# Designing a nanobody for a basic, greasy patch on an L7Ae-family protein

How do you hold on to a surface that is oily in the middle and positively charged around the edges? The target is a ribosomal L7Ae/L30e/S12e/Gadd45 family protein from Lactobacillaceae. The site is mostly helical: leucine, isoleucine and phenylalanine side chains sit among lysines and an arginine, with an acidic residue to one side. A binder needs greasy groups for the middle and well-placed charges for the rim.

Nothing here was measured: structures and outcomes alike are computed by structure prediction.

Target sequence: MNNQKYLNLIGIAKRAGKVVTGEAIILNAIRKHHVALLIIASDTGQATTKKFIDKAGSYNVTYHHLITRQQLSDAIGAPRTMIGITDRGFAKKLTEIKNN

Starting nanobody: QVQLQESGGGLVQAGGSLRLSCVASGRTSSLSYAVWFRQAPGKERKFVAAIADTITMYAESVKGRFTISRDNAKNTVHLQMNSLKPEDTAVYYCHSRDFSTLADYWGKGTQVTVSS

Predicted complex (target, then binder):
């Protein structure tokens, strides 16, 4: 997987207004089916990771658990441990980069 | 410091075409990452299209009508705009980000006006 392509596309998604941040906001967006892809930093604590993976699973939301908090934060331009991608086109492309 | 300059805007009839250019100059002048935004009077700046390496993305409202491309030899990114509509009227801005320094760069914009 090409990490730089993945991170660049996250940056584009953020600037395109297709990213939600904040744990409470992300949980609410998952429940409302507004999240096409959940991205959780690989170094997030086990309890938080399980909570969000379980919630994503319950709502049939794809998740990625691949990049570190530092990588995610640099791509977003602010400290972040997780984000929700709200656009299906961006989510599809991010998954394609992950799988290749 | 990177400097971005847009060009190619103007007045065009609905159904017409325009080709915008964004030229990067300065110390780190690569446009491997570039985004076009547009801003209509009194409205928020909106995403139009992006190119990052070989990946392109488009806003739904322009998909199929606009094409983003890069000319690495000239350190230039283009936005080919076909089948223009009055709702495409806006100032179009070029944006780039250097992910190694986390610096953001914006051009001054170029006006596109589509008359009915």
């Amino acid at each position: 997987m090409n990490n730089q392509k993945y991170l660049n596309l996250i940056g584009i998604a953020k600037r395109a207004g297709k990213v939600v941040t904040g744990e409470a906001i992300i949980l609410n967006a998952i429940r409302k089916h507004h999240v096409a892809l959940l991205i959780i930093a690989s170094d997030t604590g086990q309890a938080t990771t399980k909570k969000f993976i379980d919630k994503a699973g319950s709502y049939n939301v794809t998740y990625h658990h691949l990049i570190t908090r530092q990588q995610l934060s640099d791509a977003i331009g602010a400290p972040r441990t997780m984000i929700g991608i709200t656009d299906r086109g961006f989510a599809k492309k991010l998954t394609e980069i992950k799988n290749n | 410091q990177v400097q971005l300059q847009e060009s190619g805007g103007g007045l065009v009839q609905a159904g017409g075409s325009l080709r915008l250019s964004c030229v990067a100059s300065g110390r780190t002048s690569s446009l491997s990452y570039a985004v076009w935004f547009r801003q209509a009077p009194g409205k928020e700046r909106k995403f139009v299209a992006a190119i990052a390496d070989t990946i392109t993305m488009y806003a739904e409202s322009v998909k199929g009508r606009f094409t983003i491309s890069r000319d690495n030899a000239k350190n230039t990114v283009h936005l080919q705009m076909n089948s223009l509509k009055p709702e495409d009227t806006a100032v179009y801005y070029c944006h780039s980000r250097d992910f190694s320094t986390l610096a953001d760069y914006w051009g001054k914009g170029t006006q596109v006006t589509v008359s009915s």

Residues are numbered sequentially along each chain, not by an antibody scheme. In the starting model, the binder's Tyr33 (CDR1) and Ala50 (CDR2) rest on the target's Ile12. Ile55 and Met57 (CDR2) cover a greasy stretch that includes the target's Leu9, Phe90 and Ile97. From CDR3, Asp104 forms a salt bridge with the target's Arg15, His95 hydrogen-bonds to that same arginine, and Leu102 sits against the target's Asp74. Each candidate below is compared with the reference, the best design so far.

## 1. Positions 55 and 104

Q: If it isn't too much trouble, could you let me know whether I55L/D104K is likely to hurt the interaction with the target?

A: Yes, it likely hurts it, by a wide margin, so the reference stays. In the reference, Ile55 packs against the target's Lys5 and Ile97, while Asp104 pairs with the target's Arg15. With both swaps, the model finds no binding arrangement it trusts. Lys104 would place positive charge near positive Arg15, a plausible cause, but the two swaps can't be separated.

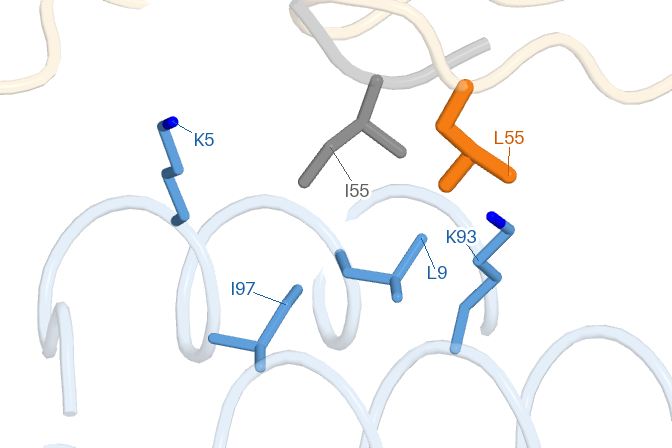
I55L in CDR2, with the old side chain in gray, the new one in orange and the target's Lys5, Leu9, Lys93 and Ile97 in blue. The close-ups each come from a single predicted structure, whose polar contacts are dashed; some don't hold up in repeat predictions, and the text doesn't count them.

## 2. Positions 33 and 103

Q: Is Y33F/A103T expected to increase the affinity of the binder for the target?

A: Yes, an increase is expected, and this candidate becomes the reference. Tyr33 touches the target's Ile12; Phe33 reaches Gly11, Ile12 and Arg15. The binder's Met57 also gains contact with Ile12. Position 103, in CDR3, has no steady contact with the target before or after. Losing a polar hydroxyl may suit this greasy spot, though the pair was only tested together.

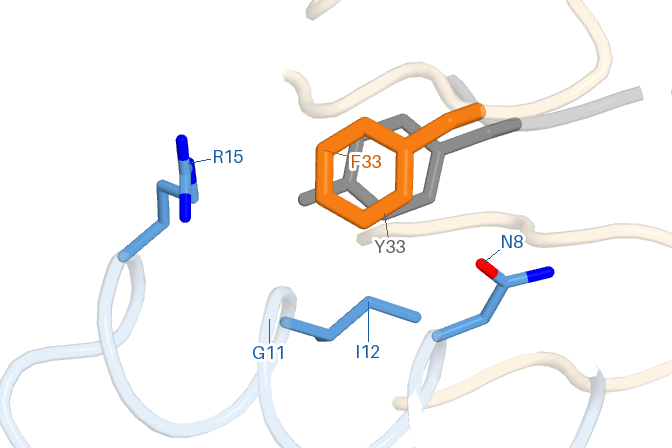
Y33F in CDR1, near the target's Asn8, Gly11, Ile12 and Arg15.

## 3. Position 52

Q: Does A52S leave binding intact?

A: No, it is predicted to impair binding, and the reference is kept. Ala52, in CDR2, packs against the target's Asn8 and Ile12; Ser52 keeps only a faint touch on Ile12. Around it, Phe33 loses Gly11, Met57 loses Ile12 and His95 loses its packing on Arg15, while the binder's Thr54 gains contact with Lys5. The added hydroxyl may sit poorly against Ile12 in this version of the binder.

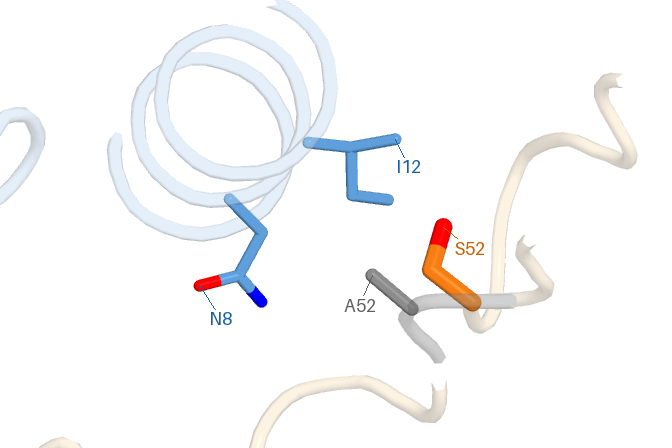
A52S in CDR2, beside the target's Asn8 and Ile12.

## 4. Position 104, alone

Q: Would swapping the reference for the D104E variant improve our hit against the target?

A: No, a setback is predicted, and the reference stands. Both Asp104 and Glu104, in CDR3, form a salt bridge with the target's Arg15, so the charge pairing survives. The listed contacts don't account for the loss. Glutamate's longer side chain may simply fit less well here.

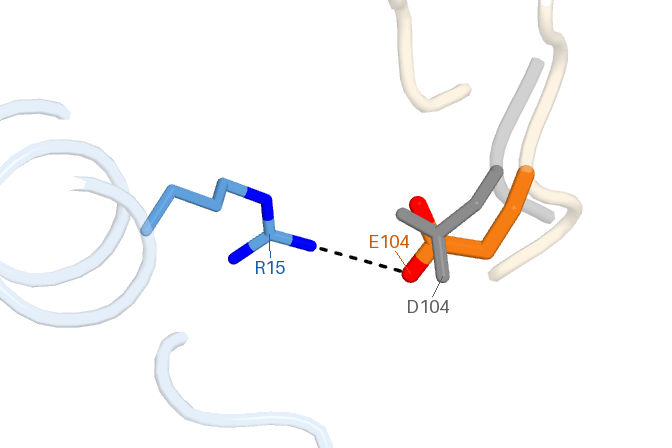
D104E in CDR3, facing the target's Arg15.

## 5. Position 97

Q: Verdict on R97L?

A: Detrimental, by prediction; the reference doesn't change. Arg97, in CDR3, sits close to the target's Arg15, two like charges side by side. Leu97 removes that clash and packs on Arg15 instead, which sounds like a gain. But the binder's His95 loses its hydrogen bond to Arg15, and Ala52 and Met57 both lose contact with Ile12. Those losses may outweigh the relief, even though Met57 picks up the target's Gly89.

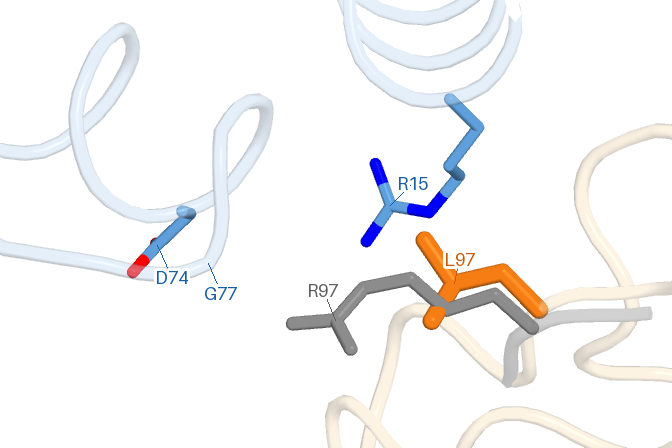
R97L in CDR3, with the target's Arg15, Asp74 and Gly77.

## 6. Positions 51 and 104

Q: Could you kindly tell me whether I51L/D104L is likely to hurt the interaction with the target?

A: Yes, it likely hurts it badly, and the reference holds. Ile51, in CDR2, only grazes the target's Ile12, whereas Asp104 has its salt bridge with Arg15. With both changed, the predicted complex no longer settles into a reliable arrangement. Leucine has no charge to offer Arg15, which may be the larger problem, but this candidate doesn't isolate it.

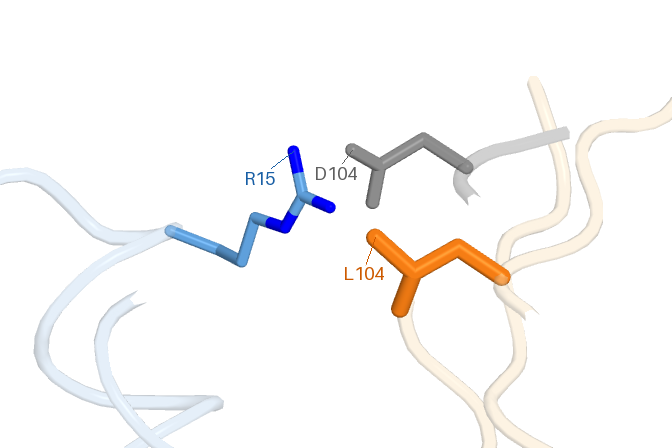
D104L in CDR3, facing the target's Arg15.

## 7. Position 102

Q: Is L102R expected to increase the affinity of the binder for the target?

A: No; a decrease is expected, and the reference remains. Leu102, in CDR3, packs against the target's Asp74. Arg102 makes a salt bridge with that same aspartate, an apparent upgrade on paper. The one recorded loss is the binder's Met57 coming away from Ile12. That hints that the new charge pair costs some greasy contact elsewhere, but the contacts explain the result only in part.

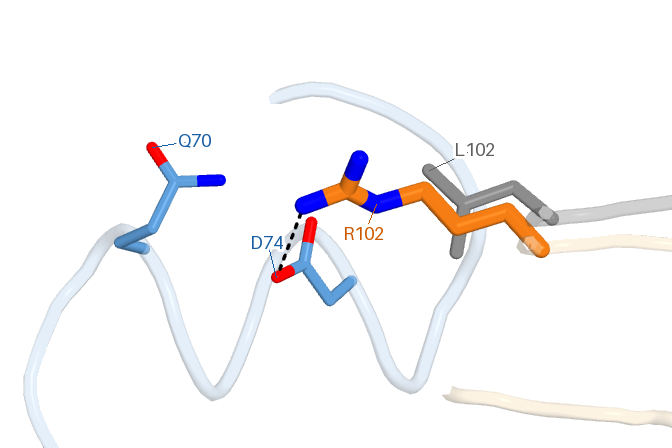
L102R in CDR3, near the target's Gln70 and Asp74.

## 8. Position 50

Q: Does A50V leave binding intact?

A: No, it is predicted to impair binding severely, so the reference is unchanged. Ala50, in CDR2, lies directly on the target's Ile12. Valine is just as greasy but bulkier, and with it the model loses any dependable picture of the complex. Since polarity hardly changes, size is the likelier culprit.

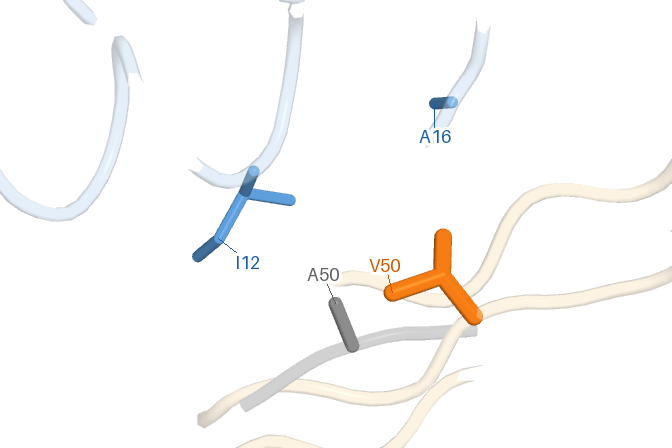
A50V in CDR2, beside the target's Ile12 and Ala16.

## 9. Position 50, a larger side chain

Q: Would swapping the reference for the A50Y variant improve our hit against the target?

A: No, a large setback is predicted; the reference carries on. Ala50 again gives up its place on the target's Ile12, this time to a big aromatic ring, and again no trustworthy docked arrangement emerges. The result fits the idea that there is little spare room at this position.

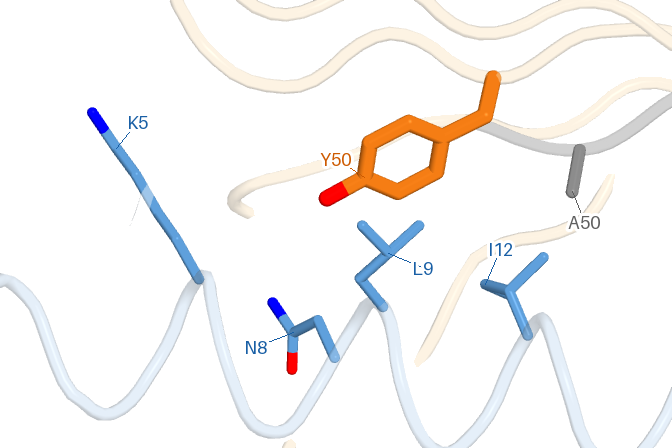
A50Y in CDR2, with the target's Lys5, Asn8, Leu9 and Ile12.

## 10. Position 54

Q: Verdict on T54D?

A: Beneficial, by prediction, and this candidate is the new reference. Thr54, in CDR2, hydrogen-bonds to the target's Lys5. Asp54 replaces that with a salt bridge, putting a negative charge against a positive one. The binder's Ala52 loses its contact with Ile12, but the added charge attraction probably more than makes up for it.

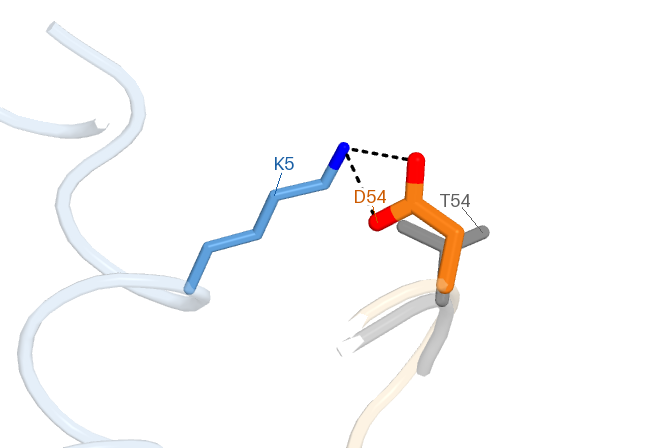
T54D in CDR2, facing the target's Lys5.

## 11. Position 51

Q: If it's no bother, could you say whether I51M is likely to hurt the interaction with the target?

A: No, the interaction probably stays about the same, and the reference is retained. Ile51 in CDR2 has only a glancing contact with the target's Ile12, and Met51 has the same. One greasy side chain replaces another where little touches the target, so a flat result is unsurprising.

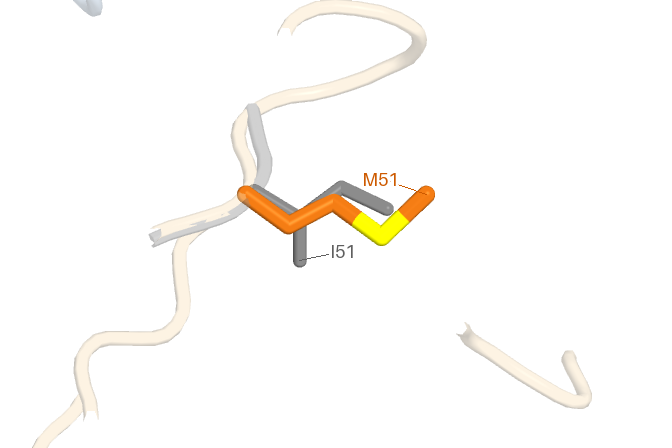
I51M in CDR2, with no target residue close enough to be drawn.

## 12. Position 54, charge reversed

Q: Is D54R expected to increase the affinity of the binder for the target?

A: No; a large decrease is expected, and the reference stays put. Asp54 has a salt bridge with the target's Lys5, while Arg54 finds no lasting partner on the target. Nearby, the binder's Ile55 loses its packing on Lys5 and Met57 loses Leu9. Two positive charges likely repel each other here, disturbing the rest of the loop.

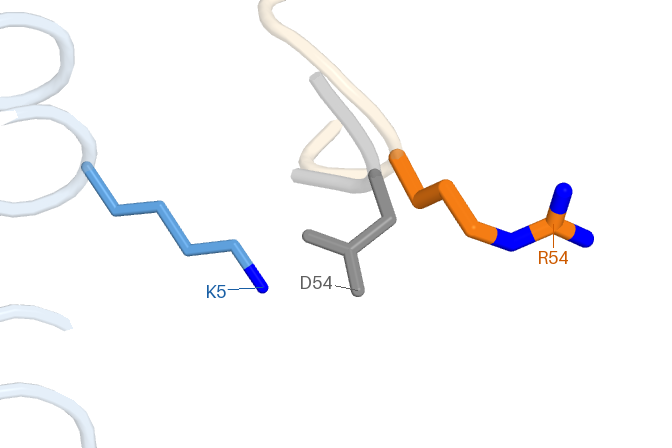
D54R in CDR2, near the target's Lys5.

## 13. Position 102, a flexible side chain

Q: Does L102M leave binding intact?

A: No, it is predicted to impair binding, and the reference is not replaced. Leu102 packs on the target's Asp74; Met102 makes only slight contact with it. Methionine is similarly greasy but longer and more flexible, so a poorer fit in this part of CDR3 is a reasonable guess.

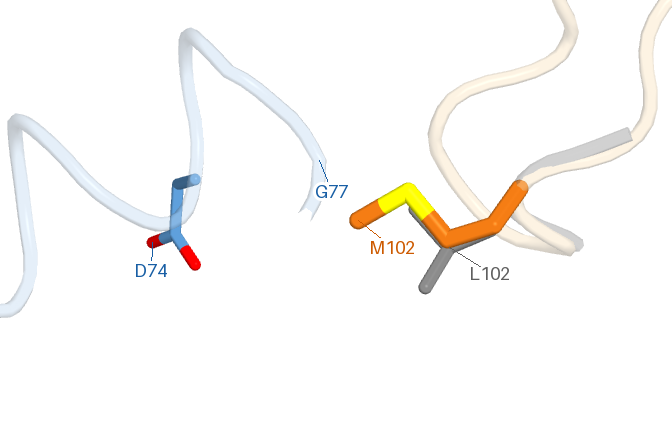
L102M in CDR3, with the old binder laid onto the new pose and the target's Asp74 and Gly77 shown.

## 14. Positions 33 and 54

Q: Would swapping the reference for the F33I/D54E variant improve our hit against the target?

A: No, a setback is predicted, and the reference survives. Phe33 packs on the target's Asn8, Gly11, Ile12 and Arg15; Ile33 keeps only Asn8 and Ile12. Glu54 still forms the salt bridge with Lys5 and packs on it too. The smaller, non-aromatic side chain at 33 looks like the weaker half, but the swaps were not tested apart.

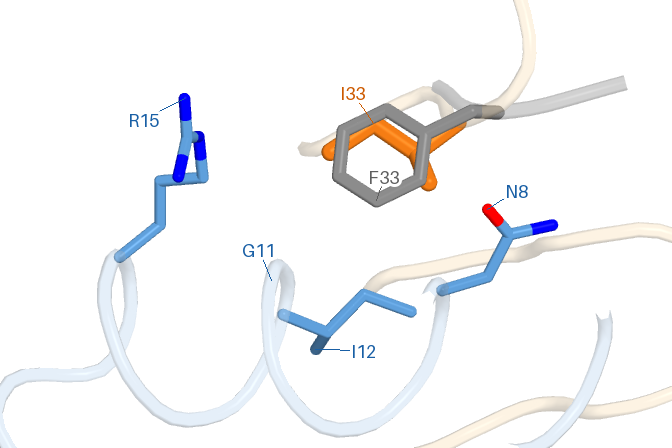
F33I in CDR1, near the target's Asn8, Gly11, Ile12 and Arg15.

## 15. Position 102, an aromatic side chain

Q: Verdict on L102Y?

A: Detrimental, by prediction, leaving the reference as it was. Leu102's packing on the target's Asp74 shrinks to a marginal touch with Tyr102. The bulkier ring may not fit where leucine does.

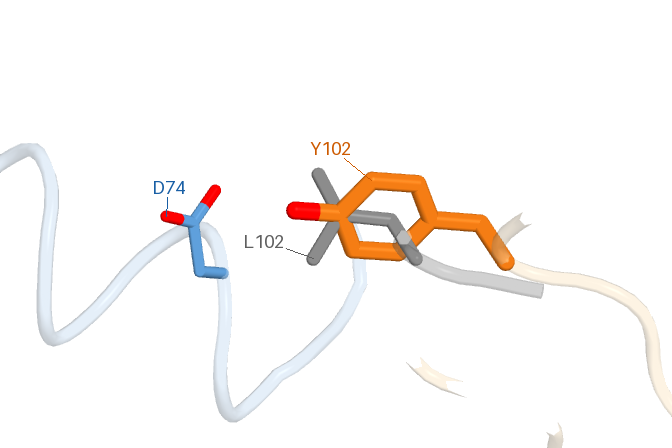
L102Y in CDR3, beside the target's Asp74.

## 16. Positions 35 and 104

Q: Might I ask whether V35W/D104W is likely to hurt the interaction with the target?

A: Yes, it likely hurts it a great deal, and the reference remains in place. Val35, in CDR1, has slight contact with the target's Arg15, and Asp104 has the salt bridge to it. With two tryptophans, the model can't place the binder with any assurance. Both the added bulk and the missing negative charge could contribute, and nothing here tells them apart.

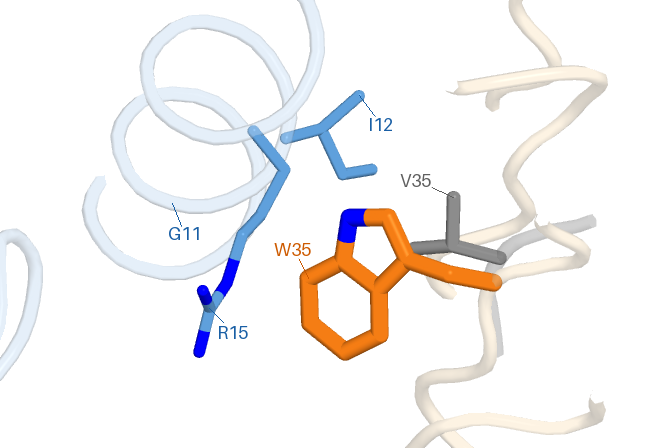
V35W in CDR1, with the target's Gly11, Ile12 and Arg15.

## 17. Position 99

Q: Is F99Q expected to increase the affinity of the binder for the target?

A: Yes, an increase is expected, and the reference passes to this candidate. Phe99, in CDR3, makes only light contact with the target's Gln4, Asn8, Asp74 and Ala75. Gln99 packs on Gln4 and hydrogen-bonds to it, and the binder's Arg97 gains a hydrogen bond to the backbone of Ala75. In exchange, Ala52 loses Asn8, and Met57 loses Leu9 and Ile12. A polar side chain probably suits these mostly polar neighbors better than a greasy ring.

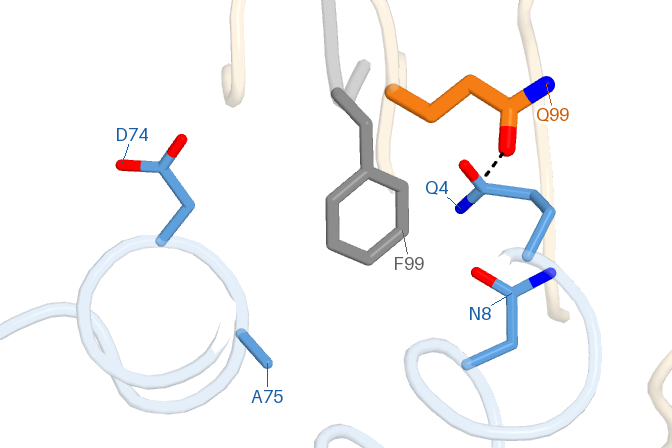
F99Q in CDR3, near the target's Gln4, Asn8, Asp74 and Ala75.

## 18. Position 55, alone

Q: Does I55V leave binding intact?

A: No, it is predicted to impair binding, and the reference persists. Ile55 packs on the target's Lys5 and Ile97. Val55 keeps Lys5 but trades Ile97 for Lys93, and the binder's Met57 loses its own contact with Lys93. Valine is one carbon shorter, which may leave it short of greasy Ile97.

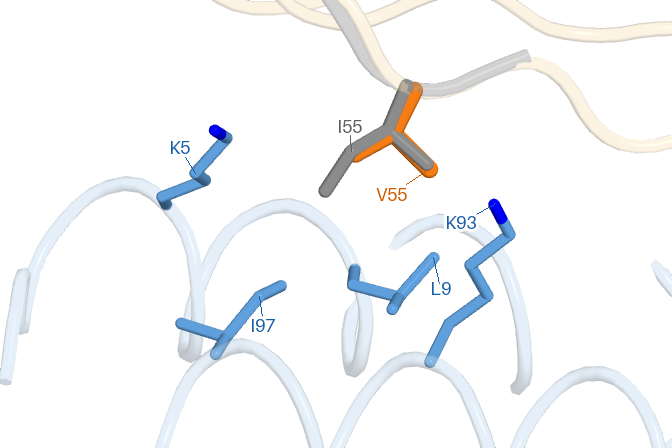
I55V in CDR2, with the target's Lys5, Leu9, Lys93 and Ile97.

## 19. Position 52, in the current reference

Q: Would swapping the reference for the A52S variant improve our hit against the target?

A: Yes, an improvement is predicted, and the candidate becomes the reference. This same swap was predicted to hurt earlier, when the binder still had Thr54 and Phe99. Now Ala52 touches the target's Asn8 and Ile12 only lightly, and Ser52 does the same. The contacts don't explain the gain; they show only that serine has less packing to lose in this background.

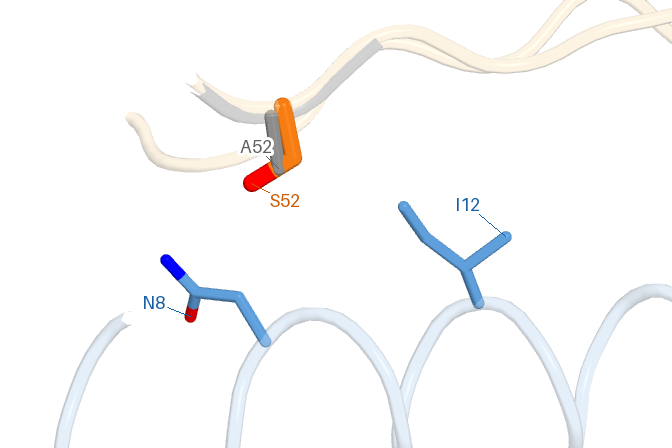
A52S in CDR2 of the later reference, beside the target's Asn8 and Ile12.

## The best design

The last reference is the best design overall, and it is predicted to be far better than the start. It carries Y33F, A52S, T54D, F99Q and A103T.

Final nanobody: QVQLQESGGGLVQAGGSLRLSCVASGRTSSLSFAVWFRQAPGKERKFVAAISDDITMYAESVKGRFTISRDNAKNTVHLQMNSLKPEDTAVYYCHSRDQSTLTDYWGKGTQVTVSS

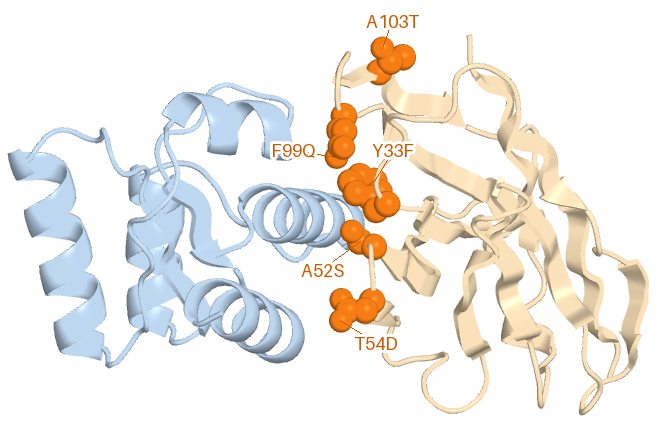
The whole final complex, with the target in pale blue, the binder in pale orange and the side chains that differ from the start as orange spheres.

## What this target wants from a binder

The predictions favor a greasy center framed by precisely placed charges. Against the target's Ile12, position 50 should stay small: alanine is favored, and both valine and tyrosine cost a great deal. Position 33 seems to want a phenylalanine. Tyrosine and isoleucine both look weaker, though each comparison included a second swap. At position 55, isoleucine is preferred to valine; leucine was tried only alongside D104K, so its own effect is unknown.

The basic residues call for acids. Aspartate at 54 pairs with the target's Lys5 and is predicted to beat threonine, while arginine there is strongly disfavored. Glutamate at 54 was tried only with F33I, so it remains an open question. Aspartate at 104 pairs with the target's Arg15, and even glutamate, which keeps the salt bridge, is predicted to be worse. Lysine, leucine and tryptophan at 104 all appeared in candidates that fell far behind, each with a second swap.

The rest of CDR3 is less intuitive. Leucine at 102 is favored over arginine, methionine and tyrosine, even though arginine gains a salt bridge with the target's Asp74. Arginine at 97 is favored over leucine despite lying near Arg15. Glutamine at 99 suits the target's Gln4 better than phenylalanine does.

Position 51 tolerates methionine, and serine at 52 helps or hurts depending on the rest of the binder, so a swap that fails once may merit another look after its surroundings change. Above all, the predictions advise against bulk at 50, positive charge facing Lys5, and giving up the acid opposite Arg15.